# Nanobody substitutions against a polyketide cyclase/dehydrase

Target, a polyketide cyclase/dehydrase: MKEIYTEIEINAPAGAVWSMLTDFDRFPQWNPFMKRFSGNLQEGAKLEIFINPPNSRGMTIKPEILEYEPGKKLRWLGVLGVRRLFDGEHSWTTEEINEDKTLFIQKEVFTGLLVPLGSGLLKNTATGFEMMNQALKEETEKEQ

Starting nanobody: EVQLVESGGGLVQAGGSLRLSCVASGIIVEDEILAWYRQPPGNERDWVATIYKETLLYADSVKGRFTVSRDNAKNTLYLQMNSLEPEDTATYYCWDLFTNIWGQGTLVTVSS

This is the structural model for those sequences.
Amino acid sequence: MKEIYTEIEINAPAGAVWSMLTDFDRFPQWNPFMKRFSGNLQEGAKLEIFINPPNSRGMTIKPEILEYEPGKKLRWLGVLGVRRLFDGEHSWTTEEINEDKTLFIQKEVFTGLLVPLGSGLLKNTATGFEMMNQALKEETEKEQ
Amino acid sequence: EVQLVESGGGLVQAGGSLRLSCVASGIIVEDEILAWYRQPPGNERDWVATIYKETLLYADSVKGRFTVSRDNAKNTLYLQMNSLEPEDTATYYCWDLFTNIWGQGTLVTVSS
């Protein structure tokens, strides 16, 4: 089991952060990590995400939403190949610090037989999280 | 464009052997984590074997009978299947971890 945990403080209301996170049509314009993102936000629904961290060819995944709390949390399970070989449980969480400041948390837990072979992918994903977090901060704050 | 194309499937008697090929384009097999999977009729896709650099991994059901290998000059992944059993009947797929791309599959039928 491997975990990537990142967080960033964004000088914007939690609603503004969440609106930016869920305006998927704009992802190609600002998101350096998830270049395309689509799907209906409800538990059990499938997403489609093109993930392209730096120094990688990129990949399309079709994860299943595990948890959706509007304005606060989205959590999904991505499966590469079949279950139990390379599974990623990914979450976005927004936490209000005050009316003008939000903590954004991006976390993923990797499990499966092939995860020990994928250290380069995990490193690129961690870099991608940090790049996305910073881009989200910049994009959200400039619209405030 | 990344493509994986399997070949070498067919009908073989129990106890026989087959070698499957997966020709890759758009990736360099030497640098990838590549795997074979199989889908028995009416069942889910099962993992068979993985190769990455010098590391070879096998499902318990095929250990000692199947060998995964690659030919870097031909950009090709192989699965050598020996001592085949009727339970090995399936469509066999190759798969690349870093792109999450599947081949189209090649059917192997093992008769008793």

All structures and binding outcomes described here were predicted by computer rather than measured.

## CDR3 and the target's nonpolar side chains

The first variant combined Glu32→Asp in the binder's CDR1 with Phe98→Tyr in CDR3 (numbering is sequential along each chain). Honestly, this mutant looked like an improvement in predicted binding. Phe98 had rested against the target's Leu121, and tyrosine kept that contact while adding a hydrogen bond to the leucine's backbone. Position 32 had no steady partner before or after. Elsewhere, binder Thr55 met target Leu117, and binder Asn100 gained a hydrogen bond to the backbone of target Gly81. Tyrosine offered a plausible explanation, but neither substitution was tested alone. Both entered the baseline, the best design so far.

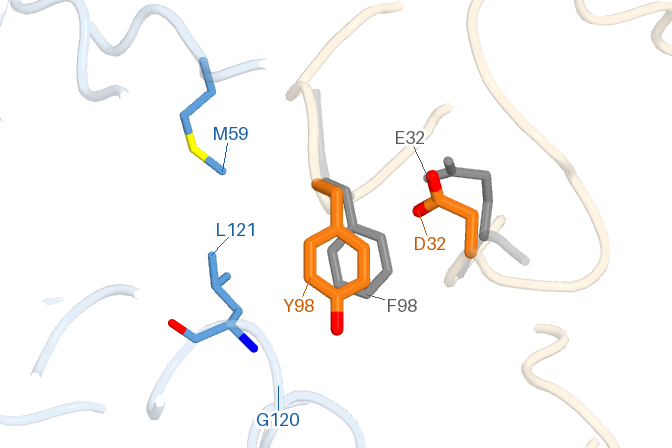
Phe98→Tyr and Glu32→Asp, with old side chains in gray, new ones in orange, and target Met59, Gly120 and Leu121 in blue. In every panel, a dashed line is a polar contact in that particular model; some don't hold up in repeat predictions, and the text doesn't count them.

The Leu97→Gly variant fell far short of the baseline in modelled binding. Leu97, in CDR3, had nestled against the target's Leu80 and Phe86, whereas the glycine variant could not be placed reliably on the target. Removing the side chain probably cost hydrophobic packing and may have loosened the loop.

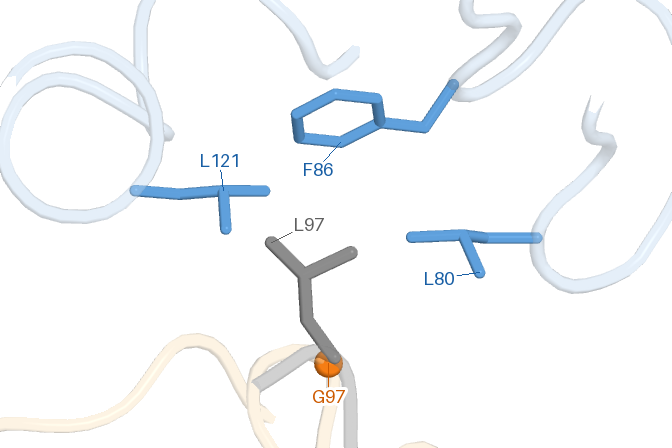
Leu97→Gly beside target Leu80, Phe86 and Leu121.

The predicted effect of Leu97→Ile was much weaker binding. The leucine's contacts with target Leu80 and Phe86 gave way to an uncertain complex. Isoleucine matches leucine in size and is similarly nonpolar, but it branches closer to the backbone, which suggested that shape mattered here.

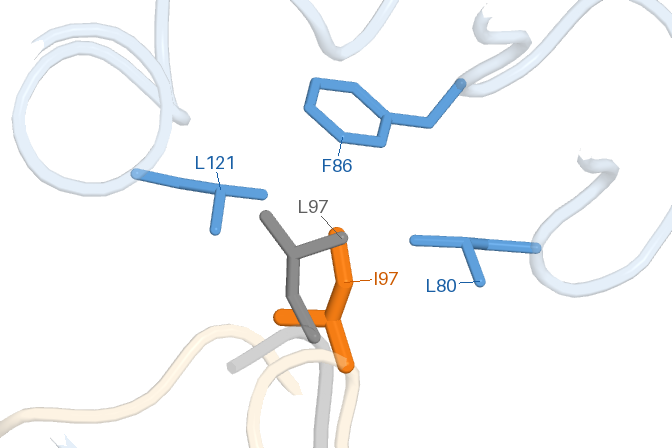
Leu97→Ile with target Leu80, Phe86 and Leu121.

The Leu97→Phe mutant looked like a large step backward in the prediction. An aromatic ring can pair well with residues like target Leu80 and Phe86, yet no dependable binding arrangement emerged. The ring may have been too broad and rigid for the space that leucine occupied.

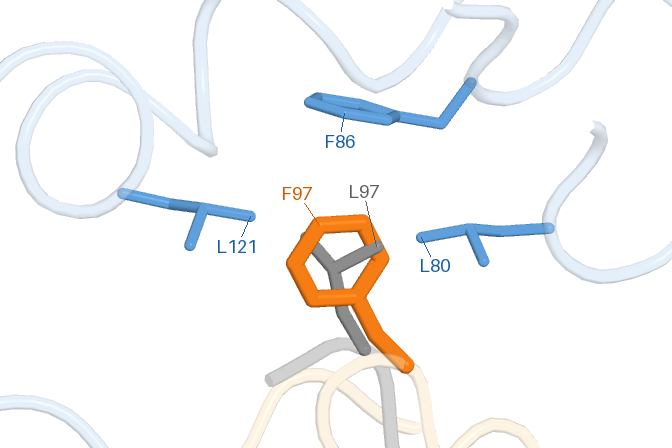
Leu97→Phe near target Leu80, Phe86 and Leu121.

The Thr99→Tyr variant, also in CDR3, greatly underperformed the baseline in computed binding. Threonine had only grazed the target strand from Arg57 to Thr60, and with tyrosine the binder's position became uncertain. Such light contact did not establish a cause, although the bulkier side chain may have crowded the strand or disturbed the loop.

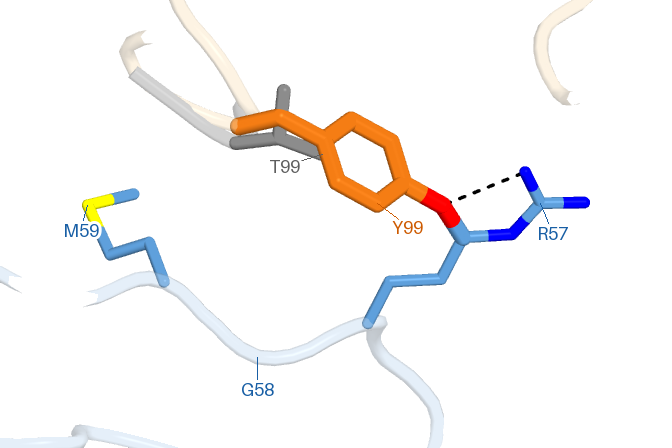
Thr99→Tyr alongside target Arg57, Gly58 and Met59.

Leu97→Glu was expected to weaken binding sharply. No reliable complex replaced the one in which leucine lay against target Leu80 and Phe86. Burying a carboxylate among those residues would probably strip away its water without supplying a compensating partner. The baseline kept Leu97.

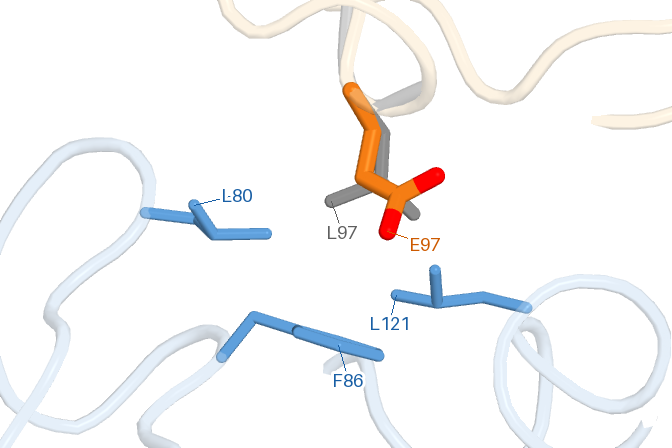
Leu97→Glu with target Leu80, Phe86 and Leu121.

## CDR2, CDR3 and the target's leucines

Thr55→Ser, in the binder's CDR2, honestly looked like a major setback for predicted binding. Threonine had touched Leu117 in a target helix, while the serine variant had no well-defined placement. Serine retains the hydroxyl but lacks the methyl group, so the loss may have reflected reduced nonpolar contact or a more flexible backbone. Thr55 stayed.

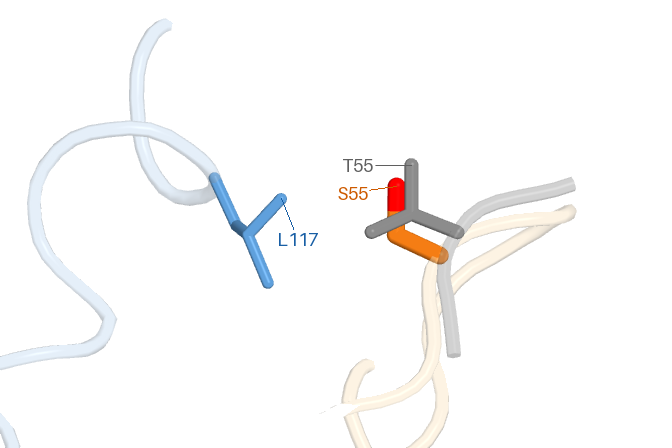
Thr55→Ser beside target Leu117.

The Trp95→His variant outperformed the baseline in modelled binding. At the base of CDR3, tryptophan had pressed against target Leu80, Gly81 and Leu114, whereas the smaller histidine only brushed Leu80 and Gly81. Binder Arg45 gained contact with target Val82, and binder Asn100 lost its hydrogen bond to target Gly81. These changes did not clearly explain the gain, though a smaller ring may have let neighboring residues settle more comfortably. His95 was carried forward, a reminder that a residue making extensive contact can still be worth replacing.

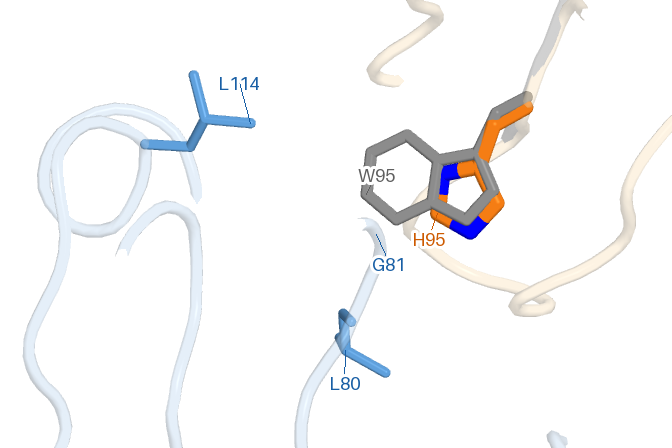
Trp95→His with target Leu80, Gly81 and Leu114.

The expected effect of His95→Trp together with Leu97→Met was far weaker binding. Histidine's light touch on target Leu80 and Gly81, and leucine's packing against Leu80 and Phe86, gave way to an unreliable complex. Restoring tryptophan undid the previous gain, but the earlier baseline had held a defined position with Trp95 and differed from this variant only at 97. That comparison implicated methionine, whose flexible, unbranched chain may have reproduced leucine's shape poorly. Neither substitution was kept.

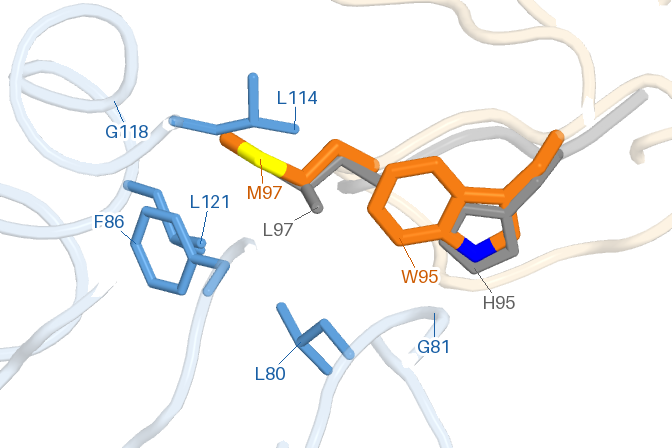
His95→Trp and Leu97→Met with target Leu80, Gly81, Phe86, Leu114, Gly118 and Leu121.

The Tyr52→His mutant, in CDR2, looked like an improvement in the prediction. Both rings lay against target Leu117, so the contacts left the difference unexplained. Histidine still offers a flat face to a leucine, and its smaller size may have fitted better. His52 joined the baseline.

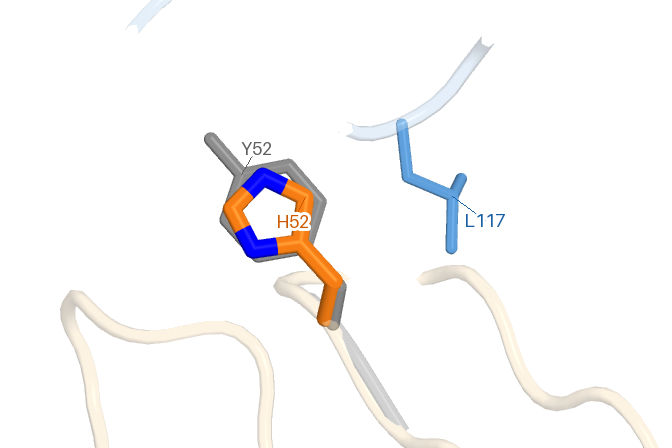
Tyr52→His beside target Leu117.

## CDR3, CDR1 and the target's strands

The Asn100→Asp variant lagged far behind the baseline in predicted binding. In CDR3, asparagine had contacted target Met59 and Leu80 and hydrogen-bonded to the backbone of target Thr60. With aspartate, no trustworthy arrangement was found. The two residues have similar shapes, so the likely problem was chemical: aspartate lacks the amide's hydrogen-bond donor and brings a charge near nonpolar side chains.

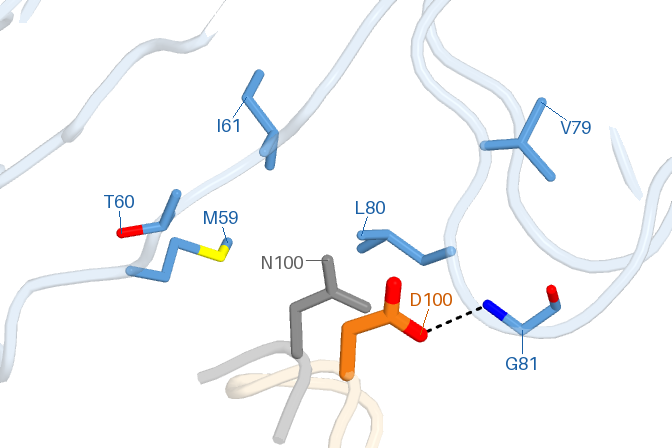
Asn100→Asp with target Met59, Thr60, Ile61, Val79, Leu80 and Gly81.

Combining Asp32→Trp with Thr99→Tyr was predicted to make binding much weaker. By this stage, binder Asp32 formed a salt bridge with target Arg57, and tryptophan found no lasting contact in its place. Position 99 leaned on Arg57 as either threonine or tyrosine. Binder Ile27 also lost contact with Arg57, as did binder His52 with target Leu117. Losing the charge pair plausibly hurt, but Tyr99 alone had fared badly on an earlier baseline, so the blame could not be apportioned.

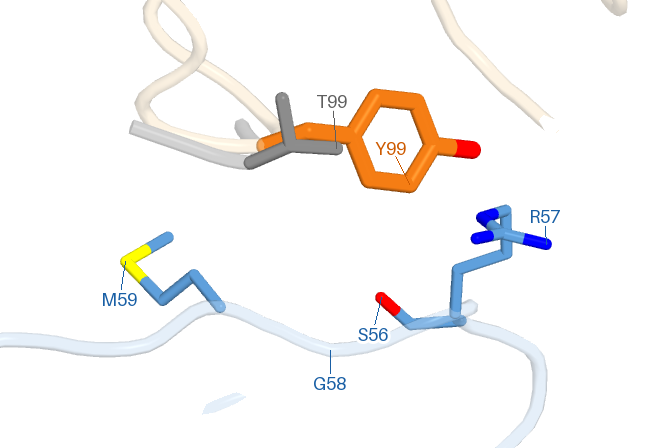
Thr99→Tyr with target Ser56, Arg57, Gly58 and Met59.

The Leu97→Ser mutant looked like a long step backward in computed binding. The binder could no longer be positioned with confidence, and a small, polar serine was presumably unable to cover target Leu80 and Phe86 as leucine had. Together with the earlier replacements, this suggested a site sensitive to both shape and hydrophobicity.

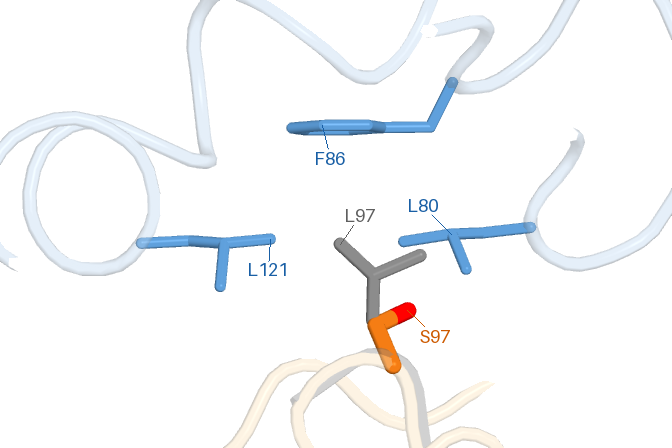
Leu97→Ser, laid onto the earlier design's pose, with target Leu80, Phe86 and Leu121.

The Thr99→Val variant's modelled binding roughly paralleled that of the baseline. Valine preserved the contact with target Arg57, although binder His52 lost touch with target Leu117. Valine resembles threonine with a methyl in place of the hydroxyl, so compact size appeared to matter more here than polarity. With no clear gain, the baseline retained Thr99.

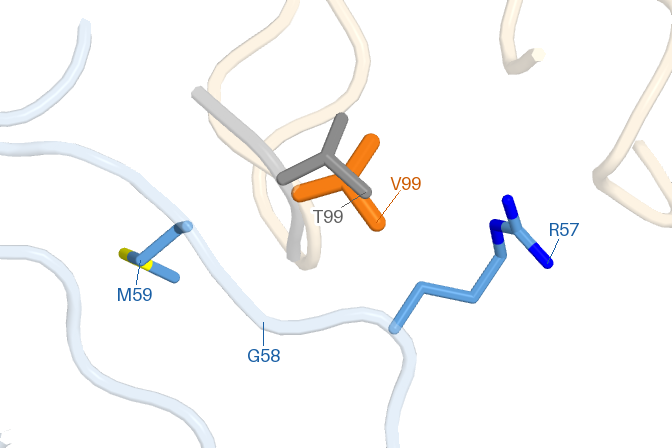
Thr99→Val alongside target Arg57, Gly58 and Met59.

The predicted effect of Asn100→Pro was a steep loss of binding. Where asparagine had engaged target Met59, Thr60 and Leu80, proline yielded no convincing complex. Like aspartate, proline has no side-chain donor for the target's backbone, and its ring may also have distorted CDR3. Asn100 remained.

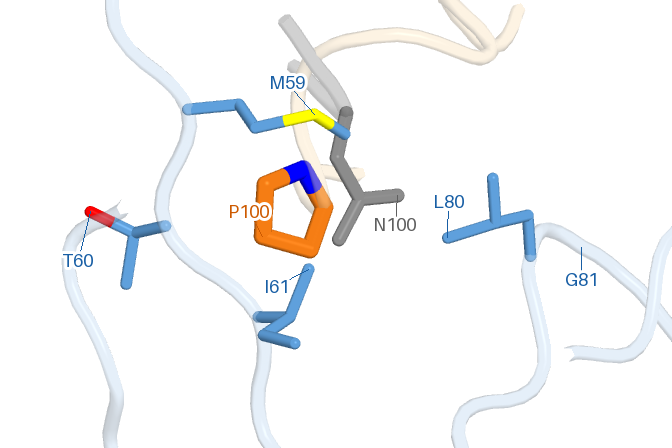
Asn100→Pro with target Met59, Thr60, Ile61, Leu80 and Gly81.

Honestly, the Ile27→Asp mutant, in CDR1, looked like a step forward in predicted binding. Isoleucine had rested on target Arg57, which aspartate only skimmed. Meanwhile, binder Tyr98 gained contact with target Gly120 and recovered its hydrogen bond to the backbone of target Leu121, which had lapsed along the way. A negative charge near arginine may have helped, but Asp27 formed no salt bridge, so the benefit could have been indirect. The substitution was kept.

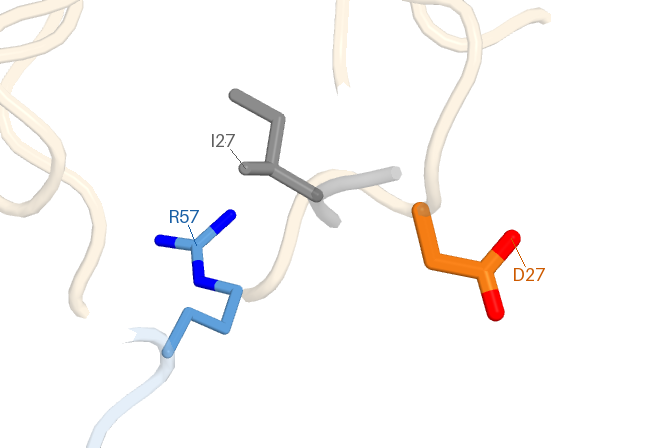
Ile27→Asp beside target Arg57.

## The interface as a whole

The best design carried Ile27→Asp, Glu32→Asp, Tyr52→His, Trp95→His and Phe98→Tyr. Its predicted binding was far better than the starting nanobody's, and its interface was modelled with confidence.

Final nanobody: EVQLVESGGGLVQAGGSLRLSCVASGDIVEDDILAWYRQPPGNERDWVATIHKETLLYADSVKGRFTVSRDNAKNTLYLQMNSLEPEDTATYYCHDLYTNIWGQGTLVTVSS

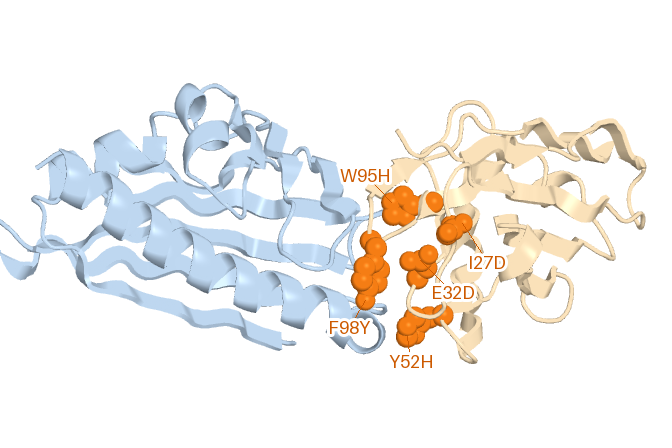
The final complex, with the target in pale blue, the binder in pale orange and side chains that differ from the start as orange spheres.

The predictions favored an interface built around the binder's CDR3: leucine at 97 against target Leu80 and Phe86, and asparagine at 100 to reach the backbone of target Thr60. Between them, the best design used Tyr98 against target Gly120 and Leu121, while position 99 suited a compact threonine or valine.

Around this core, binder Ile33, His52 and Thr55 covered target Leu117, and binder Asp32 and Asp96 formed salt bridges with target Arg57. Aspartate was also preferred to isoleucine at nearby position 27, and histidine to the larger rings at 52 and 95. Binder Tyr37, Trp47, Thr50 and Trp102 contacted the target's loops, although their importance went untested.

The predictions argued against changing Leu97, even conservatively, placing aspartate or proline at 100, enlarging 99 to tyrosine with or without Trp32, and trimming Thr55 to serine.